# Nanobody recognition of a bacterial methyltransferase

The starting design is a nanobody of 119 residues that lies across a strand and a helix of its target, a methyltransferase from Oscillospiraceae or possibly one domain of it. Every structure here is computed, and every gain, loss or lack of effect is an estimate from calculation, not a measurement.

Target sequence: MHEESRDKIFVELFFPAGEKIYEARLPLDLRIHEITLLLSKLMEEIVPGSYKARGPAVLCDRKSGSIFSGVKTPRELGWKNGIQLLLL

Starting nanobody: QVQLVESGGGLVQAGGSLRLSCAASGSIGSDDIMGWYRQAPGKQRELVATIYSDILFVYADSVKGRFTISRDNAKNTVYLQMNSLKPEDTAVYYCRHELSYGIGTEVYWGQGTQVTVSS

Computed backbone of the complex, before any changes:
Amino acid sequence: MHEESRDKIFVELFFPAGEKIYEARLPLDLRIHEITLLLSKLMEEIVPGSYKARGPAVLCDRKSGSIFSGVKTPRELGWKNGIQLLLL
Amino acid sequence: QVQLVESGGGLVQAGGSLRLSCAASGSIGSDDIMGWYRQAPGKQRELVATIYSDILFVYADSVKGRFTISRDNAKNTVYLQMNSLKPEDTAVYYCRHELSYGIGTEVYWGQGTQVTVSS
């Protein structure tokens, strides 16, 4: 039985620019705008030019299409393991 | 200049485990990007796992639930724990380190370590 982290969550990350799905482990107590910036930095490594010299990336609930409030944290939003995210 | 040396590769039966290590010969900052990539013969190099500091982790869908990336800053080392190995995981695995300096970004690659998973 592995020790479960209470400060991080596993999510499915849909990344249309790279046409791939990833699993990500994200901090529960970091604000969405901070998480979005870090994710865009990591995805830029994979698909160069995807976020460089553009406006900020947008993180959405993949199922509803709703944009998450950047000032909230995953914990405040009640995210559960396996939530599906779309990074635009 | 940083040098990255991978170790821990080898021959293992399907279902087995291996732990890859990537030791750096220079300082690894806490605000940097470390990752593992792999390349099978005739294929393009692909992401396996990447970590931003100790904060955020991304894994290729093909390895989720089986591989775990971690780092030990005291030892200037990043690890890839590979469980439930499949023949499809056979590849040369490369460590990649991205360092940000005040005037730019530098990317370093290791020499690679062979992982062979037999059926």

Numbering is sequential along each chain and follows no antibody scheme. The nanobody's CDR2 loop supplies most of the interface. Its Phe57 and Tyr59 form backbone hydrogen bonds with the target strand at Arg25 and Glu23, while its Leu56 and Val58 fill the hydrophobic space between strand and helix. From CDR3, Arg96 forms a salt bridge with the target's helical Glu45.

Each candidate carries replacements in the nanobody and is compared with the parent sequence, the best design so far.

## CDR2 along the target strand

The first candidate combines Ile55→Asp with Val58→Phe, and the modelled interaction becomes much weaker. No reliable binding pose emerges. In the parent, Ile55 rests on the target's Pro27 and Val58 on its Tyr22 and Met43, so either charge at the first site or bulk at the second could be responsible.

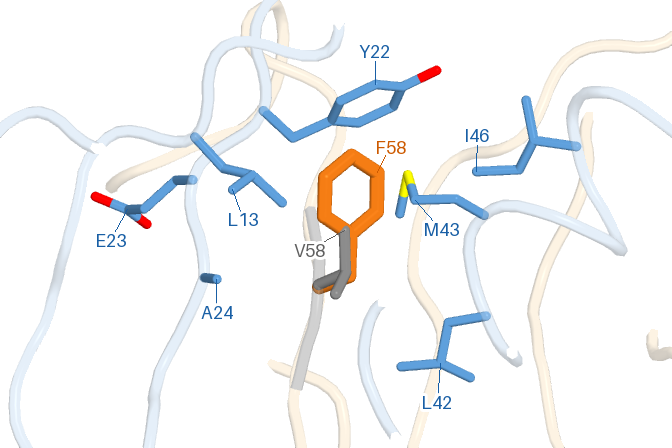
Val58→Phe is overlaid on the parent pose near target Tyr22 and Met43, with the old side chain gray, the new one orange and target residues blue. Only one of the repeated predictions is pictured each time, with dashes for its possible hydrogen bonds; only those that persist from model to model count as bonds in the text.

Phe57→Leu with Val58→Thr also greatly weakens the modelled interaction and leaves the pose uncertain. Leucine removes a ring that lay against the target's Lys8 and Arg25. Threonine resembles valine in shape but brings a hydroxyl to a nonpolar site.

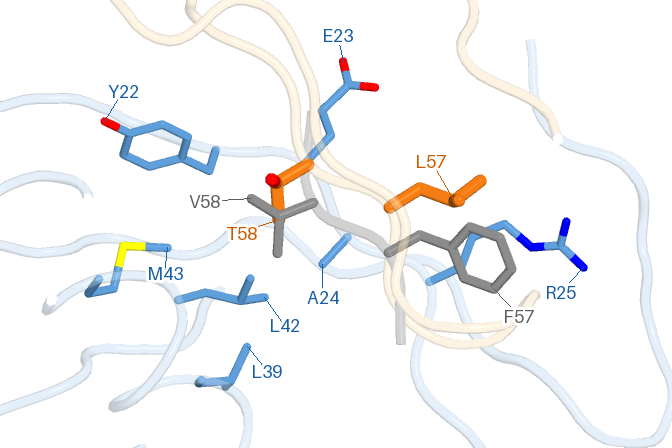
Phe57→Leu and Val58→Thr are shown with target Tyr22, Arg25 and Met43.

With Tyr52→Gln and Ile55→Glu, the modelled interaction is far weaker, again without a dependable pose. The original side chains cover the target's Leu38 and Pro27, surfaces that offer little to an amide or a carboxylate.

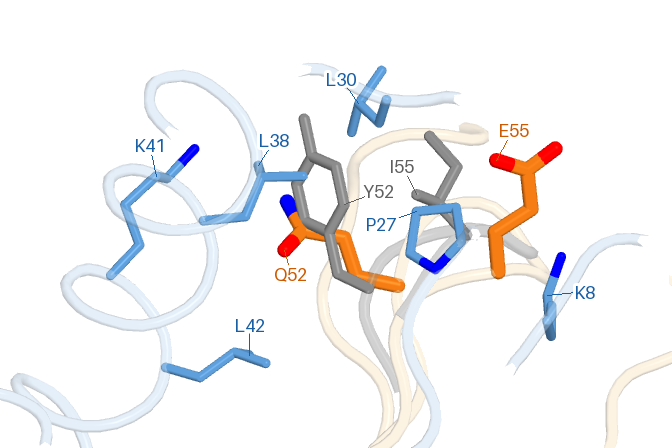
Tyr52→Gln and Ile55→Glu are overlaid on the parent pose near target Pro27 and Leu38.

Leu56→Met and Phe57→Tyr leave the modelled interaction essentially unchanged, and the parent is retained. Methionine keeps leucine's contacts with the target's Leu26, Leu38 and Leu39, although it loses Leu42. Tyrosine reproduces the contacts of phenylalanine. Both replacements largely preserve size and chemistry, which probably explains the tolerance.

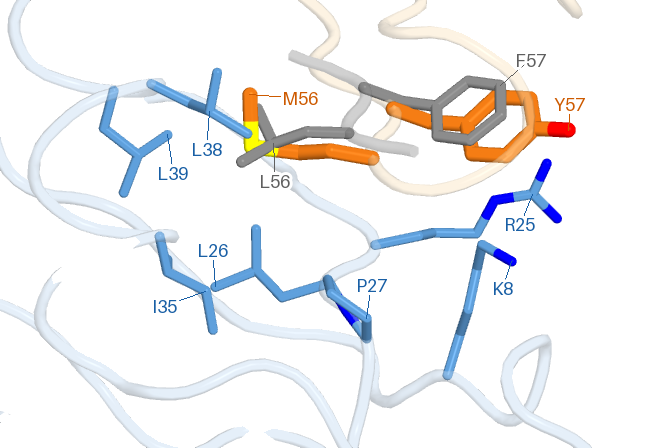
Leu56→Met and Phe57→Tyr are shown with target Lys8, Arg25, Leu26, Leu38 and Leu39.

Pairing Thr50→Asn with Ile55→Asp makes the modelled interaction much weaker, and the nanobody cannot be placed reliably. Thr50 had touched the target's Leu42. Every candidate with an acid at position 55 has now lost its pose, which suggests that the target's Pro27 needs a nonpolar neighbour, although a second replacement is always present.

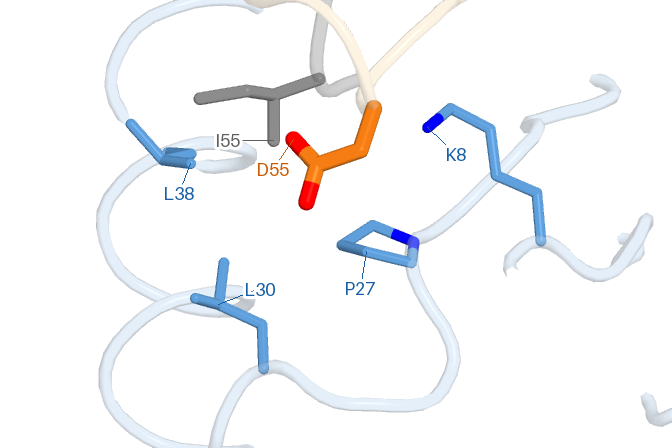
Ile55→Asp is overlaid on the parent pose near target Lys8, Pro27 and Leu38.

For Phe57→Leu with Tyr59→Trp, the modelled interaction gets weaker. Both backbone hydrogen bonds survive, and tryptophan spreads over the target's Phe10, Glu23, Ala24 and Arg25. However, position 57 loses the target's Lys8, and Ile33 in CDR1 loses its Leu42. Covering more of the strand is evidently not enough.

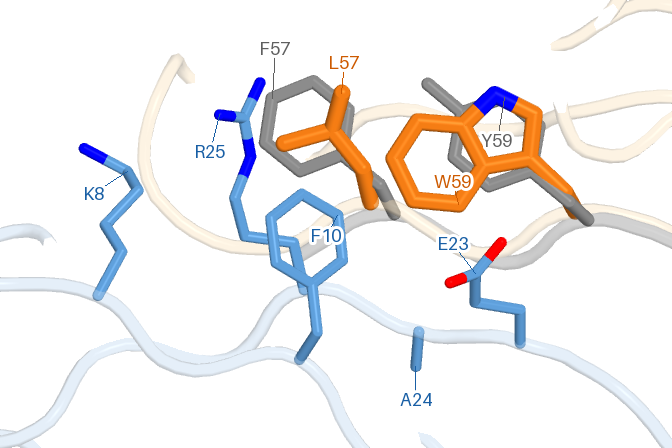
Phe57→Leu and Tyr59→Trp are shown with target Lys8, Phe10, Glu23 and Arg25.

## The acidic sites and their neighbours

Phe57→Val and Arg96→Tyr sharply weaken the modelled interaction. Valine keeps the backbone bond to the target's Arg25 but cannot reach its Lys8. Tyrosine makes no lasting contact, so the salt bridge to the target's Glu45 disappears while the nanobody's Glu98 presses against that same acid. The resulting repulsion is a likely contributor.

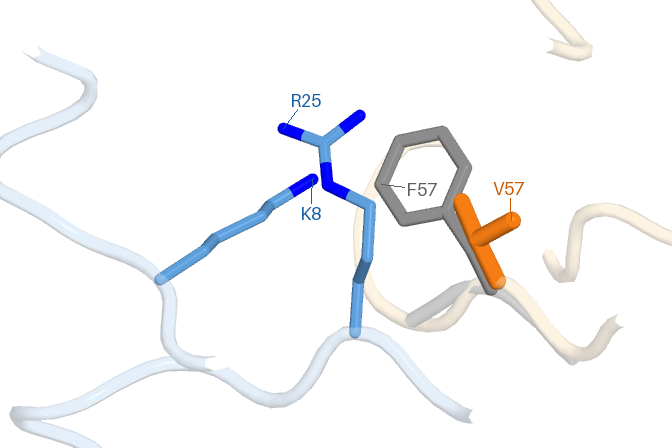
Phe57→Val is shown with target Lys8 and Arg25.

With Tyr59→Lys and Glu98→Arg, the modelled interaction gets stronger, and this candidate becomes the parent sequence. Lys59 keeps the backbone bond to the target's Glu23 and adds a salt bridge to it. Arg98 turns a like-charge encounter with the target's Glu45 into another salt bridge. Both changes complement the target's charge, but their separate contributions are unknown.

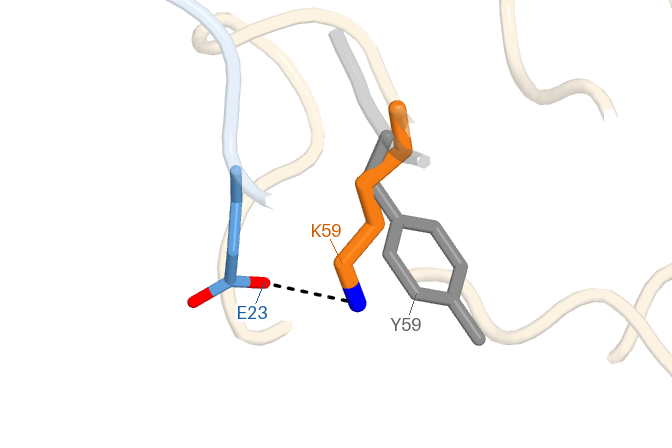
Tyr59→Lys is shown with target Glu23.

Adding Phe57→Tyr and Val58→Phe to this parent makes the modelled interaction far weaker. Phe58 reaches the target's Leu13, Ala24, Met43 and Ile46, but the nanobody's Thr50 loses its hold on the helix. Since Tyr57 was tolerated earlier, the likelier cause is a ring at position 58 too large for the neighbouring contacts to hold.

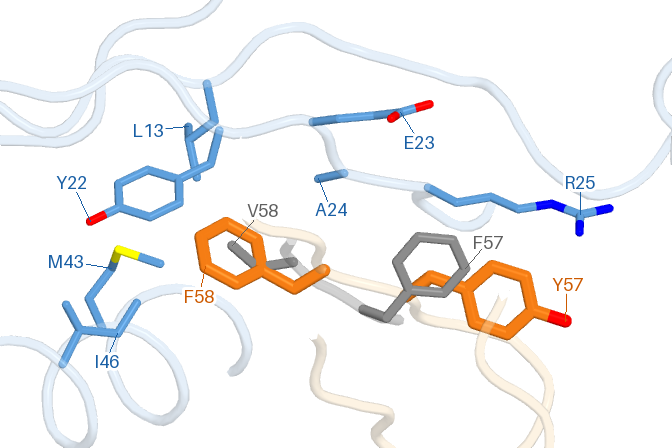
Phe57→Tyr and Val58→Phe are shown with target Tyr22, Arg25, Met43 and Ile46.

## The face of the helix

Ile33→Phe with Tyr52→Trp weakens the modelled interaction. Ile33 spans the target's Lys41, Leu42 and Glu45, whereas phenylalanine shifts to Leu38 and Leu42. Tryptophan, like tyrosine, touches only the target's Leu38, so the extra bulk seems to bring little benefit.

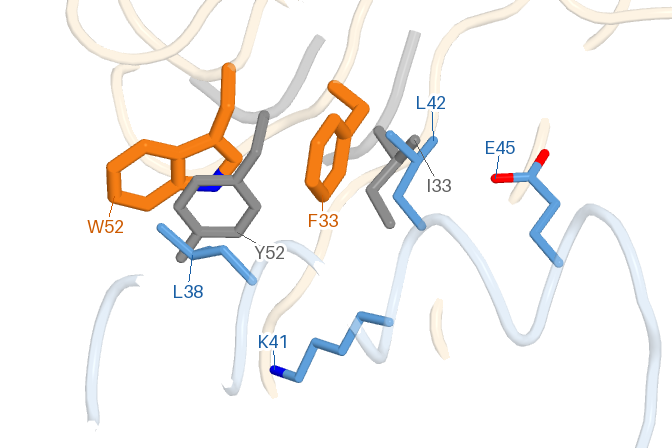
Ile33→Phe and Tyr52→Trp are shown with target Leu38, Lys41, Leu42 and Glu45.

Smaller side chains, Ile33→Val and Arg98→Gly, give a weaker modelled interaction too. Valine falls short of the target's Lys41, and glycine gives up the salt bridge to its Glu45. A new hydrogen bond from the nanobody's Thr50 to that glutamate apparently does not compensate.

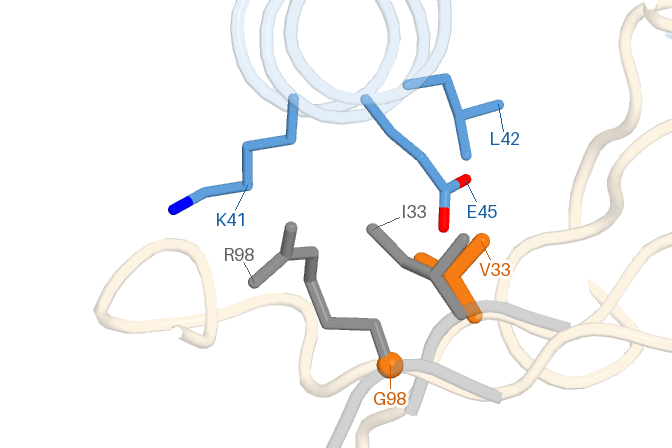
Ile33→Val and Arg98→Gly are shown with target Lys41, Leu42 and Glu45.

The modelled interaction is much weaker with Thr50→Tyr and Phe57→His. Tyr50 gains a hydrogen bond to the target's Glu45 but loses its Ile46. His57 stays on the target's Arg25 but leaves Phe10, which phenylalanine touches in this parent. These modest changes do not clearly explain so large a decline.

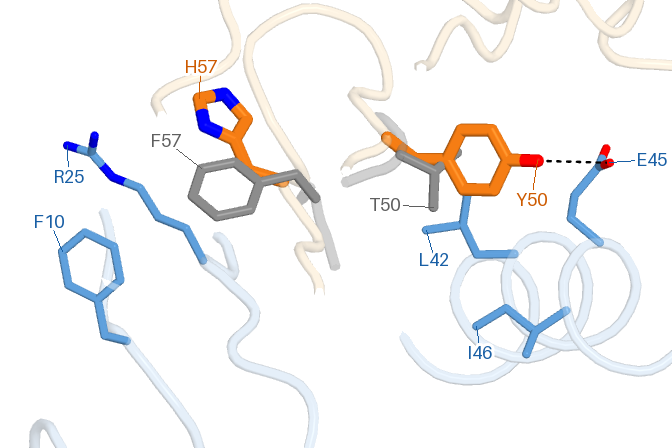
Thr50→Tyr and Phe57→His are shown with target Phe10, Arg25, Glu45 and Ile46.

Ile33→His with Ile51→Tyr greatly weakens the modelled interaction. The pose shifts, and neither new residue holds a steady contact. Ile51 only grazed the target's Leu42, but Ile33 provided a nonpolar surface against the helix that histidine does not reproduce.

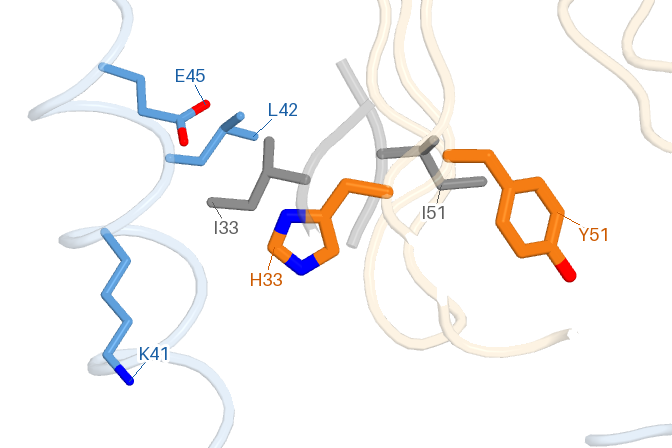
Ile33→His and Ile51→Tyr are shown with target Lys41, Leu42 and Glu45.

## The junction of strand and helix

Leu56→Val and Phe57→Glu strengthen the modelled interaction, and both pass into the parent sequence. Valine loses the target's Pro27 but retains its Leu26, Leu38, Leu39 and Leu42. Glutamate keeps the backbone bond to the target's Arg25 and adds a salt bridge to it. The nanobody's Asp54 and Ile55 also gain backbone hydrogen bonds to the target's Lys8. Charge pairing and a better-seated loop may both contribute.

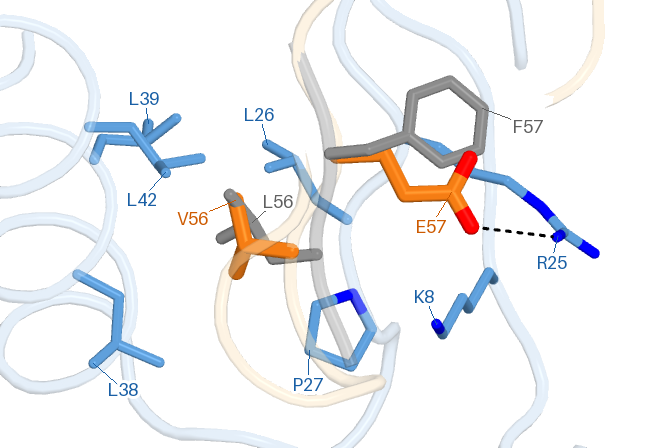
Leu56→Val and Phe57→Glu are shown with target Lys8, Arg25, Leu26 and Leu38.

With Ile33→Pro and Ile51→Tyr, the modelled interaction becomes far weaker. Proline still meets the target's Leu42 and Glu45, and tyrosine only brushes Leu42. Farther away, Glu57 loses its salt bridge and Ile55 its bond to the target's Lys8. Both candidates containing Tyr51 disturb CDR2 contacts, hinting that this residue distorts the loop, but both also alter position 33.

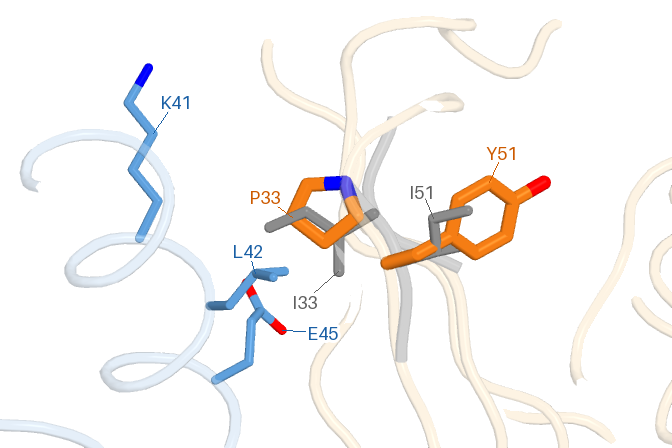
Ile33→Pro and Ile51→Tyr are shown with target Lys41, Leu42 and Glu45.

Val56→Trp and Glu57→Trp produce a much weaker modelled interaction. Trp56 reaches the target's Pro27 and Ile35 but leaves its Leu39 and Leu42, while Trp57 cannot form the salt bridge to its Arg25. The pose shifts and the nanobody's Ile33 loses helix contacts, as though the rings prevent a close approach.

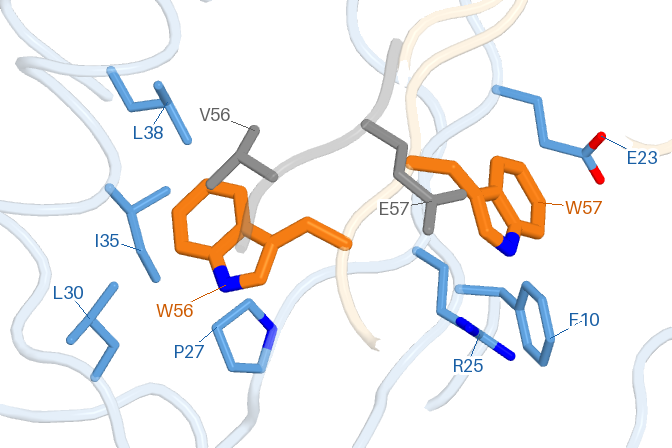
Val56→Trp and Glu57→Trp are shown with target Phe10, Arg25, Pro27, Ile35 and Leu38.

The modelled interaction gets stronger with Tyr52→Leu and Gly102→Arg, which are carried forward. Leucine loses the target's Lys41 but keeps its Leu38 and Leu42, a good nonpolar match. Arg102 makes no persistent contact, yet its CDR3 neighbour Tyr101 now lies against the target's Leu38 and Lys41. That gain may outweigh the helix contacts lost by Thr50 and Val56, though either replacement could have enabled it.

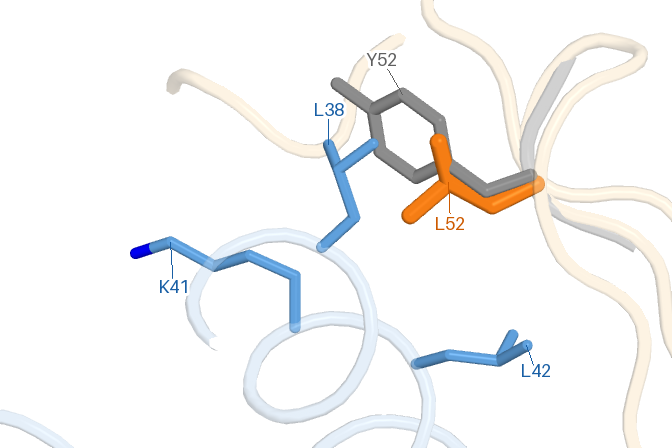
Tyr52→Leu is shown with target Leu38, Lys41 and Leu42.

Asp54→Phe with Ile55→Val weakens the modelled interaction, so the parent stands. Phenylalanine removes a like-charge pairing with the target's Glu3 and keeps the backbone bond to its Lys8. Valine retains the target's Pro27 and Leu38 but loses its own bond to Lys8, a possible reason for the decline.

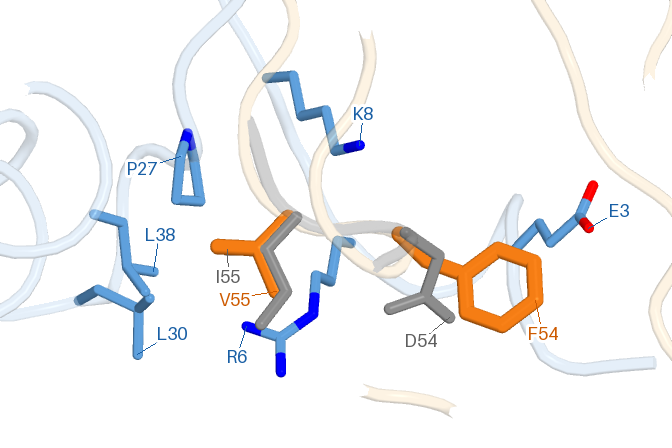
Asp54→Phe and Ile55→Val are shown with target Glu3, Lys8, Pro27 and Leu38.

## The interface as a whole

The best design carries Tyr52→Leu, Leu56→Val, Phe57→Glu, Tyr59→Lys, Glu98→Arg and Gly102→Arg. Its modelled interaction is far stronger than that of the starting design, and its interface is predicted with confidence.

Final nanobody: QVQLVESGGGLVQAGGSLRLSCAASGSIGSDDIMGWYRQAPGKQRELVATILSDIVEVKADSVKGRFTISRDNAKNTVYLQMNSLKPEDTAVYYCRHRLSYRIGTEVYWGQGTQVTVSS

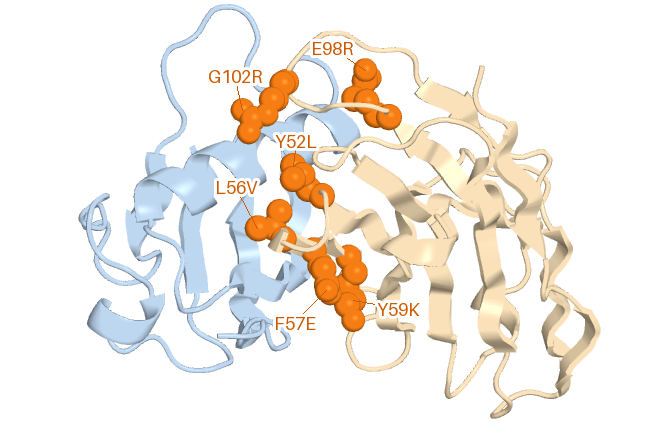
The final complex shows the target in pale blue, the nanobody in pale orange and side chains that differ from the start as orange spheres.

The predictions favor a CDR2 that pairs its backbone with the target strand and matches the charges along it: Glu57 opposite the target's Arg25 and Lys8, and Lys59 opposite its Glu23. On the helix, they favor Arg96 and Arg98 around the target's Glu45, with Tyr101 against its Leu38 and Lys41. Aliphatic side chains at nanobody positions 33, 52, 55, 56 and 58 cover the target's hydrophobic surface, centred on Leu38 and Leu42.

Because the replacements come in pairs, individual preferences remain inferences. With that caution, the predictions argue against acids at nanobody position 55, large rings at 50, 51, 56 or 58, departures from isoleucine at 33, and removal of either arginine that faces the target's Glu45.